# Antibody Fv design against a Micrarchaeota biotin–protein ligase

The target was a biotin–protein ligase, or possibly one domain of it, from a Micrarchaeota archaeon. The site was largely helical and rich in charged side chains, with adjoining loops.

Target sequence: MRAEEKVKGGKLVCIELLAEGSTVASVKITGDFFLHPEDAIDSLERSLMGVDLASGESEIAARLKKALGDSQLIGASPDDLARLFRKAVIG

Starting Fv: VH: EVQLQQSGPELVKPGASVKISCKASGYTFTKRFMNWVKQSPEKSLEWIGEMYPGLEVVTYNQNFKAKATLTVDQSSSTAYMQLKSLTSEDSAVYYCARLLISSSPPGVYSLDVWGTGTTVTVSS VL: DIQMTQSPASLSASVGATVTITCRTSENIDGRLAWYQQRQGKSPQLLVYAASNLADGVPSRFSGSGSGTQYSLKINSLQSEDVARYYCQHRDFSQSTFGGGTQLEIK

Structure prediction before any mutation:
């Protein structure tokens, strides 16, 4: 499951998901955005592990916001990633 | 029938704090963002911030970070906003409002249900 | 920050008229705009989301349109119950900005 877009006012962003049954088994978030510290990407990806594929966009956005914390994300936002998650699942 | 019932009007002195409640019914409280909005006496609207009750994740408008604190009680489906160090500029009607994220088109945000409003009057 | 310019600030029209309220934005918001109605002494109510979608229970005489930096709310066959203040709003997850509002009256 994969989705990508050039987000409004931002950079090309991609999310790639693998599922086991009805839950997320792996997540890869890539793109031309700026993220500092760079290892915050691991926290963002882990926050979506085990999430039900039917989870609403609000829950996905909230998980990503919590995982981002005080890290700097520029060129994309948690709501952009949550939208991409839903697009990747829906196809 | 989704409803957001807010606490009654508050008359407070400058420098005090106030805590406004917003009780949700008719939907799953923990699964939707709750927003707070200020309406000035001049009728301008300002977004204060939002809370996702299921994970207690909060985002504030920068202008309100020092003024407002958003909390929830998940067991009672109630959102709270505390306003501190009140001045006459904080006199307003405060609304809670539920976030809608559209599915068609996907990912467009609006406030589909608004609370009953809580009037706060700060008097010297 | 996105600036929202709502016009007119006030509007007076007869029952049965067609009126248009506009909202201009300082940058392209890609249809991420909502319209609200607030009758005197009441809470705001969602009329239109995603620029053109009517919220549940909103009469079909209301319609939203626009794209890019210019958006409109149109009321056909104006009725006395439409006396209210109207707001546009741009919303993304990090920022929310309301227009200044338009007071609609019946003359």
């Amino acid at each position: 499951m994969r989705a990508e877009e050039k987000v409004k006012g931002g950079k090309l962003v991609c999310i790639e998901l693998l599922a086991e049954g009805s839950t997320v088994a792996s997540v890869k978030i890539t793109g031309d955005f700026f993220l500092h510290p760079e290892d915050a990407i691991d926290s963002l990806e882990r926050s979506l592990m085990g999430v039900d594929l039917a989870s609403g966009e609000s829950e996905i956005a909230a998980r990503l916001k919590k995982a981002l914390g005080d890290s700097q994300l520029i060129g994309a936002s948690p709501d952009d990633l949550a939208r991409l998650f839903r697009k990747a699942v829906i196809g | 029938e989704v409803q957001l019932q807010q606490s009654g009007p508050e008359l407070v002195k400058p420098g005090a704090s106030v805590k406004i409640s917003c009780k949700a019914s008719g939907y799953t409280f923990t699964k939707r963002f709750m927003n707070w909005v200020k309406q000035s006496p001049e009728k301008s609207l300002e977004w204060i911030g939002e809370m996702y009750p299921g994970l207690e994740v909060v985002t504030y408008n920068q202008n309100f970070k020092a003024k407002a604190t958003l909390t929830v009680d998940q067991s009672s489906s109630t959102a709270y906003m505390q306003l501190k160090s009140l001045t006459s500029e904080d006199s307003a009607v405060y609304y809670c409002a539920r976030l809608l994220i559209s599915s068609s088109p996907p990912g467009v945000y609006s406030l589909d249900v608004w609370g009953t409003g809580t009037t706060v009057t700060v008097s010297s | 920050d996105i600036q929202m310019t709502q016009s007119p600030a006030s509007l007076s029209a007869s029952v049965g008229a067609t009126v248009t309220i506009t909202c201009r934005t300082s940058e392209n918001i890609d249809g991420r705009l909502a319209w609200y109605q607030q009758r005197q002494g009441k809470s705001p109510q969602l009329l239109v989301y995603a620029a053109s979608n009517l919220a549940d229970g909103v009469p079909s005489r209301f319609s939203g349109s626009g794209s890019g930096t210019q958006y409109s709310l149109k009321i056909n066959s104006l009725q006395s119950e439409d006396v209210a203040r109207y707001y546009c709003q741009h919303r993304d997850f990090s920022q929310s900005t309301f227009g200044g509002g338009t007071q609609l009256e019946i003359k």

Every structure and binding outcome here was computed, and none was measured. Numbering runs sequentially along each chain, and residues without a heavy-chain or light-chain label belong to the target. Each variant was built on and compared with the template, the best design up to that point.

## 1. Light-chain Phe93Glu

In CDR-L3, light-chain Phe93 packed against target Lys65 and Asp79, its backbone hydrogen-bonding to Asp79. Substituting glutamate was predicted to strengthen binding, and this variant became the template.

The glutamate lay against Ser77, while light-chain Ser94 gained hydrogen bonds to Lys65 and Asp79. Removing the ring may have let the loop settle against this polar patch.

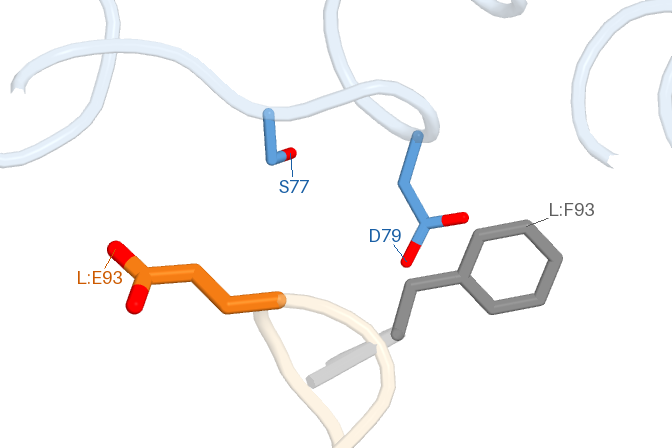
Light-chain Phe93Glu near target Ser77 and Asp79, with the old binder laid onto the new pose; close-ups show old side chains in gray, new ones in orange and target residues in blue. Each close-up shows one of several predicted models, with close polar atoms joined by dashes; a bond that most other predictions lack is treated as absent in the text.

## 2. Heavy-chain Phe33Thr, Tyr52Phe and Tyr109Val

Heavy-chain Phe33 rested on target Ser58, Ala62 and Lys65, heavy-chain Tyr52 on Ser58, Glu59 and Ala62, and heavy-chain Tyr109 on Asp79. Together, the substitutions severely compromised predicted affinity.

No reliable binding pose emerged. Lost aromatic packing was a plausible cause, though no single change could be blamed.

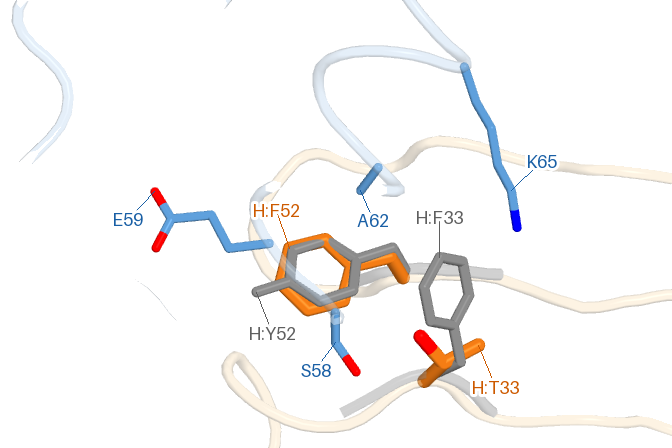
Heavy-chain Tyr52Phe and Phe33Thr overlaid on the earlier pose, with target Ser58, Glu59, Ala62 and Lys65.

## 3. Light-chain Arg91Glu

Light-chain Arg91, in CDR-L3, formed a salt bridge with target Asp79 while lying near the like-charged Lys65. With glutamate there, the binder was expected to bind far less tightly.

The new residue made no lasting target contact, and light-chain Ser94 lost bonds to Lys65 and Asp79. Pairing with Asp79 apparently mattered more than relieving repulsion from Lys65.

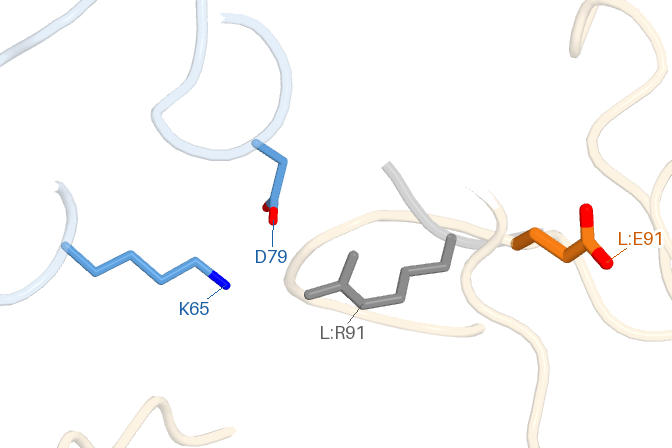
Light-chain Arg91Glu with target Lys65 and Asp79.

## 4. Heavy-chain Val57Gly, Ile101Phe and Tyr109Phe

Heavy-chain Val57 in CDR-H2 touched target Ala62, Lys65 and Lys66. In CDR-H3, heavy-chain Ile101 touched Glu57 and Ser58, and heavy-chain Tyr109 touched Asp79. The variant's modelled complex was much weaker than the template's.

Its pose was uncertain. Glycine may have removed useful packing, or the ring replacing isoleucine may have crowded the helix.

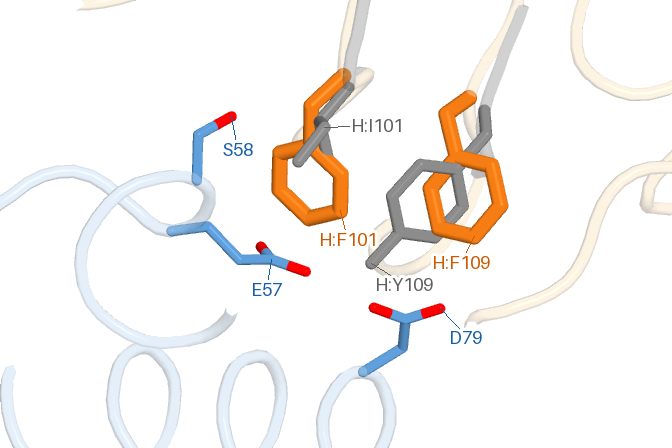
Heavy-chain Ile101Phe and Tyr109Phe overlaid on the earlier pose, with target Glu57, Ser58 and Asp79.

## 5. Heavy-chain Ile101Leu with light-chain Arg91Pro and Ser94Lys

Heavy-chain Ile101 packed against target Glu57 and Ser58, light-chain Arg91 paired with Asp79, and light-chain Ser94 hydrogen-bonded to Lys65 and Asp79. Computed binding fell sharply.

Leucine kept the isoleucine's contacts, but neither proline nor lysine held onto the target, and light-chain salt bridges to Lys8 disappeared. This pointed to the CDR-L3 changes, without isolating them.

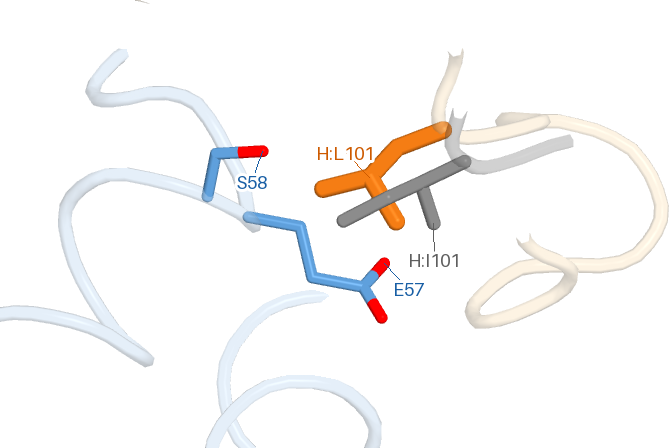
Heavy-chain Ile101Leu with target Glu57 and Ser58.

## 6. Heavy-chain Glu50Val and Val57Asp with light-chain Arg91Asn

Heavy-chain Glu50 and light-chain Arg91 formed salt bridges with target Lys65 and Asp79, respectively, while heavy-chain Val57 lay against Ala62, Lys65 and Lys66. The combination was predicted to weaken binding greatly.

The Fv could not be placed with confidence. Removing charge pairs or putting a carboxylate against Ala62 could each have contributed.

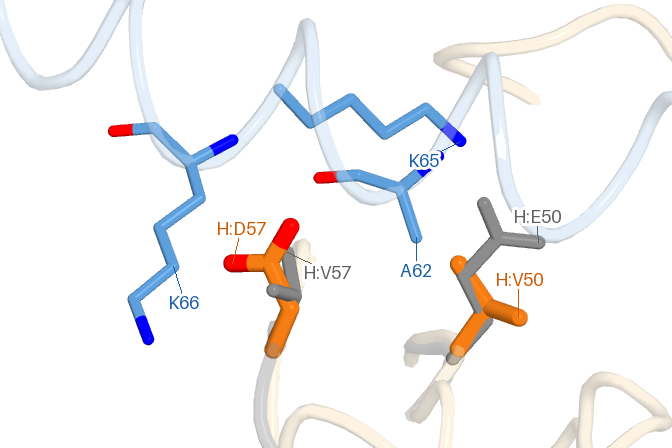
Heavy-chain Val57Asp and Glu50Val overlaid on the earlier pose, with target Ala62, Lys65 and Lys66.

## 7. Light-chain Glu93Arg

Light-chain Glu93 rested against target Ser77. Reversing its charge badly compromised predicted affinity.

No dependable pose remained to inspect. Since glutamate had also outperformed phenylalanine, this position may suit a smaller, acidic side chain, perhaps because Lys65 is nearby.

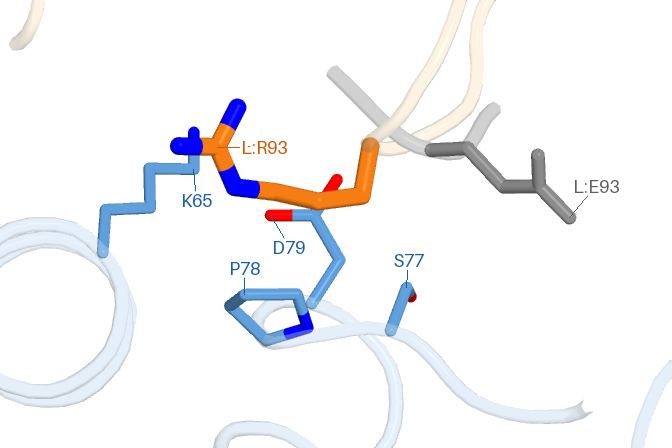
Light-chain Glu93Arg overlaid on the earlier pose, with target Lys65, Ser77, Pro78 and Asp79.

## 8. Light-chain Arg91His

Light-chain Arg91 supplied the salt bridge to target Asp79. With histidine, the binder was expected to bind less tightly, though the loss was smaller than with glutamate.

Histidine made no stable target contact, light-chain Ser94 lost its hydrogen bonds, and light-chain Glu93 sat near the like-charged Asp79. Shorter and mostly neutral, histidine probably could not reproduce arginine's pairing.

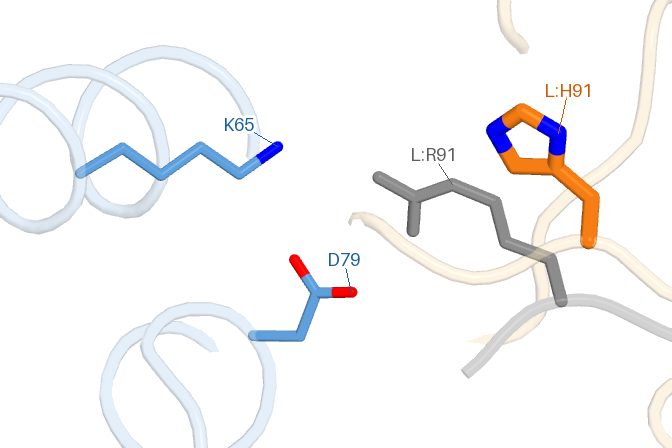
Light-chain Arg91His with target Lys65 and Asp79.

## 9. Heavy-chain Ile101Asp

Heavy-chain Ile101 packed against target Glu57 and Ser58, near the start of a helix. The aspartate variant formed a tighter modelled complex and became the template.

Aspartate touched Gly56 and Ser58 and hydrogen-bonded to the backbone of Glu57 and Ser58. It probably capped the helix's exposed amide groups, which a hydrophobic side chain cannot do. Elsewhere, heavy-chain Pro106 reached Arg86 and Lys87, and heavy-chain Thr59 bonded to Lys65, while light-chain Ser94 lost a bond to Asp79.

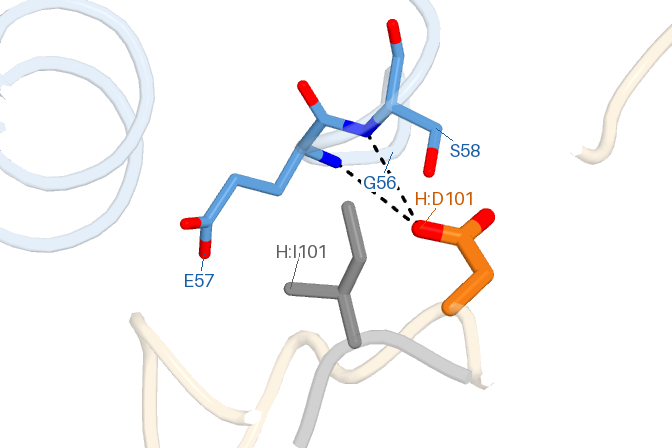
Heavy-chain Ile101Asp with target Gly56, Glu57 and Ser58, the old binder laid onto the new pose.

## 10. Heavy-chain Tyr52Glu

Heavy-chain Tyr52, in CDR-H2, covered target Ser58, Glu59 and Ala62. With glutamate in its place, computed binding dropped steeply.

No convincing pose was found. The substitution likely sacrificed ring packing while bringing negative charge close to Glu59.

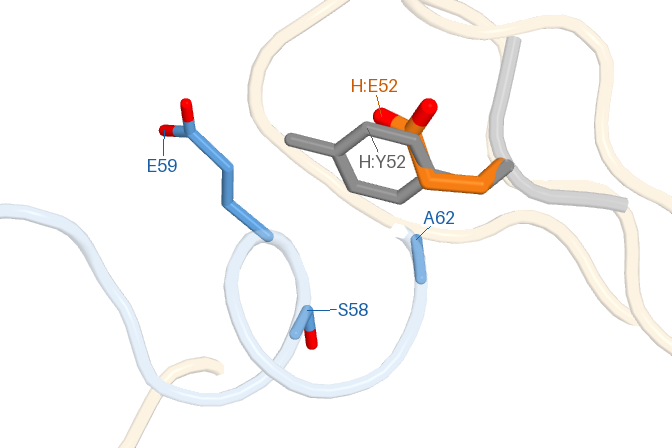
Heavy-chain Tyr52Glu overlaid on the earlier pose, with target Ser58, Glu59 and Ala62.

## 11. Heavy-chain Phe33Tyr

Heavy-chain Phe33, in CDR-H1, packed against target Ser58 and Ala62. Tyrosine was predicted to leave binding about as it was, so the template stayed.

The ring kept the same contacts, and its added hydroxyl apparently contributed little.

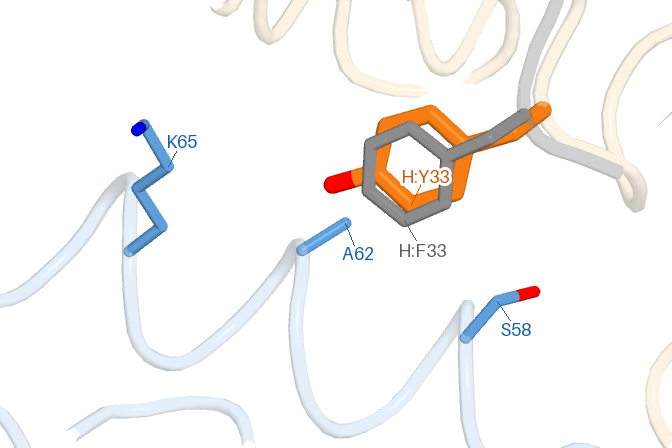
Heavy-chain Phe33Tyr with target Ser58, Ala62 and Lys65.

## 12. Heavy-chain Ser103Ile

Heavy-chain Ser103, in CDR-H3, only grazed target Arg86 and Ile90. The substitution had little effect on predicted affinity and was not kept.

Isoleucine likewise just brushed those residues, so its extra hydrophobic surface probably went unused.

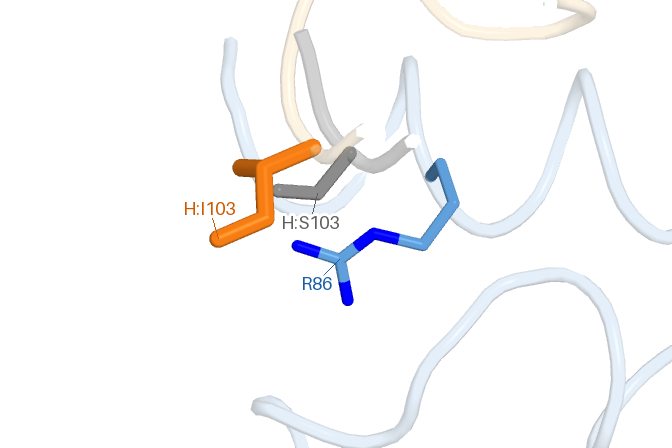
Heavy-chain Ser103Ile with target Arg86.

## 13. Light-chain Ser96Ala

Light-chain Ser96, in CDR-L3, had no persistent target contact. With alanine, the binder was expected to bind about as tightly, and the template was retained.

Alanine also stayed clear of the target. Hydrogen bonds from heavy-chain Thr59 to Lys65 and from the light-chain Glu93 backbone to Asp79 disappeared, apparently at little cost.

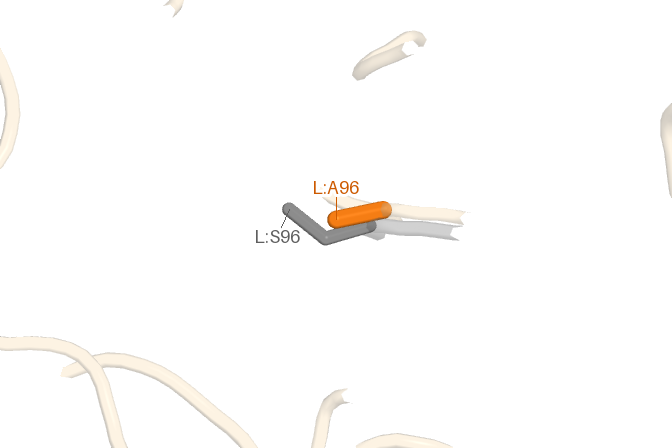
Light-chain Ser96Ala, with no target residue close enough to be drawn.

## 14. Heavy-chain Phe33Tyr, Ser103Trp and Pro105Leu

Heavy-chain Phe33 lay against target Ser58 and Ala62, heavy-chain Ser103 skimmed Arg86 and Ile90, and heavy-chain Pro105 had no regular target contact. The modelled complex was tighter than the template's, and all three substitutions were carried forward.

Tryptophan packed against Ala54, Arg86, Val89 and Ile90, and both its backbone and that of heavy-chain Ser102 hydrogen-bonded to Arg86. Tyrosine kept the earlier contacts, and leucine made no steady ones. The large indole may have reached a hydrophobic patch that isoleucine could not. It was never tested alone, however, and replacing proline could have helped reshape the loop.

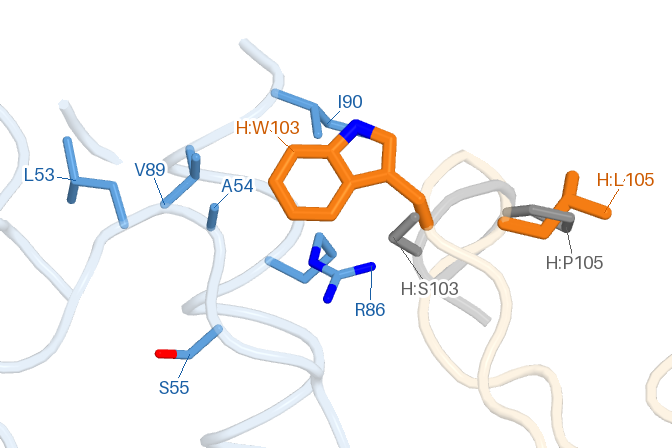
Heavy-chain Ser103Trp and Pro105Leu with target Leu53, Ala54, Ser55, Arg86, Val89 and Ile90.

## 15. Heavy-chain Lys31Pro, Tyr52Ile and Pro106Phe

Heavy-chain Lys31 formed a salt bridge with target Glu59, heavy-chain Tyr52 touched Glu59 and Ala62, and heavy-chain Pro106 nestled against Arg86, Lys87 and Ile90. Computed binding declined drastically.

The pose became unreliable. The lost charge pair, the lost tyrosine ring and added bulk in CDR-H3 were all possible causes.

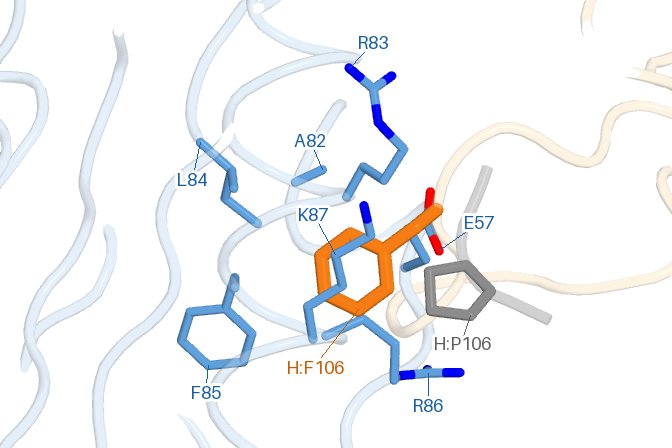
Heavy-chain Pro106Phe overlaid on the earlier pose, with target Glu57 and Ala82 through Lys87.

## 16. Heavy-chain Leu55Trp and Thr59Gly with light-chain Glu27Lys

Heavy-chain Leu55 packed against target Ala62 and Arg63, its backbone bonding to Lys66. Heavy-chain Thr59 touched and hydrogen-bonded to Lys65, and light-chain Glu27 paired with Lys8. Together, the substitutions were predicted to weaken binding greatly.

Tryptophan hydrogen-bonded to Glu59 and packed against Arg63 and Lys66 but left Ala62, while glycine and lysine lost touch with the target. A regained salt bridge between heavy-chain Glu50 and Lys65 apparently did not compensate, and the individual effects remained unresolved.

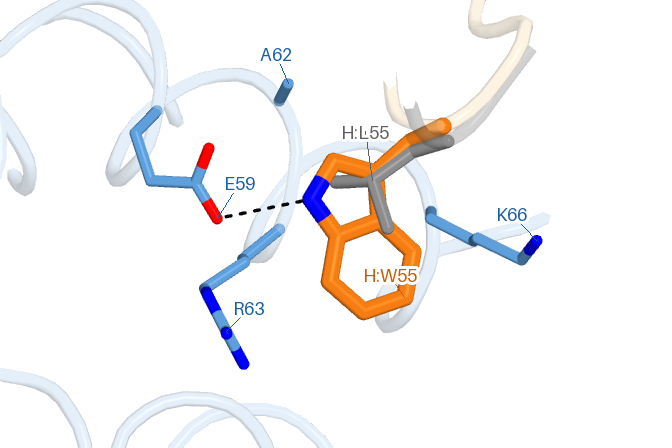
Heavy-chain Leu55Trp with target Glu59, Ala62, Arg63 and Lys66.

## Final design

Variant 14 was the best overall, with a confidently modelled interface and far stronger predicted binding than the starting Fv. It carried light-chain Phe93Glu and heavy-chain Phe33Tyr, Ile101Asp, Ser103Trp and Pro105Leu.

Final sequence: VH: EVQLQQSGPELVKPGASVKISCKASGYTFTKRYMNWVKQSPEKSLEWIGEMYPGLEVVTYNQNFKAKATLTVDQSSSTAYMQLKSLTSEDSAVYYCARLLDSWSLPGVYSLDVWGTGTTVTVSS VL: DIQMTQSPASLSASVGATVTITCRTSENIDGRLAWYQQRQGKSPQLLVYAASNLADGVPSRFSGSGSGTQYSLKINSLQSEDVARYYCQHRDESQSTFGGGTQLEIK

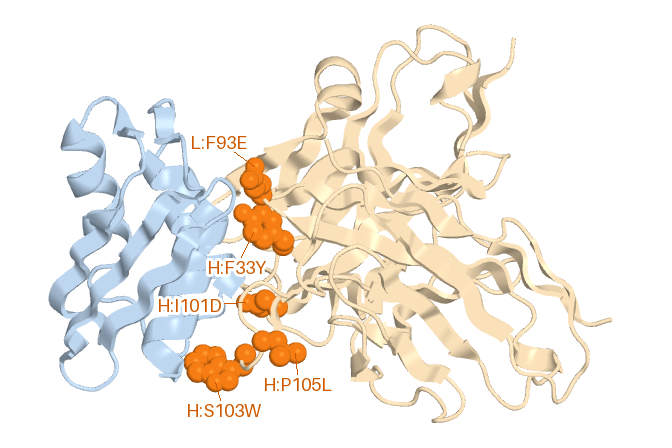
The whole final complex, with the target in pale blue, the binder in pale orange and side chains that differ from the start as orange spheres.

## What the predictions favored

Along the target helix from Glu57 to Lys66, the predictions favored aspartate at heavy-chain 101 against the backbone, tyrosine at heavy-chain 52, and phenylalanine or tyrosine at heavy-chain 33. Heavy-chain Leu55 and Val57 added packing around Ala62.

Near target Asp79 and Lys65, they favored arginine at light-chain 91 and glutamate at light-chain 93, with light-chain Ser94 offering a backbone hydrogen bond. Against Arg86, Val89 and Ile90, they appeared to favor a large aromatic at heavy-chain 103, with heavy-chain Pro106 alongside. Salt bridges from heavy-chain Lys31 to Glu59 and light-chain Glu27 to Lys8 also persisted, though neither was tested alone.

The clearest things to avoid were replacing light-chain Arg91, putting arginine at light-chain 93 and putting an acid at heavy-chain 52. Every variant that changed several well-established contacts at once was also predicted to bind much more weakly.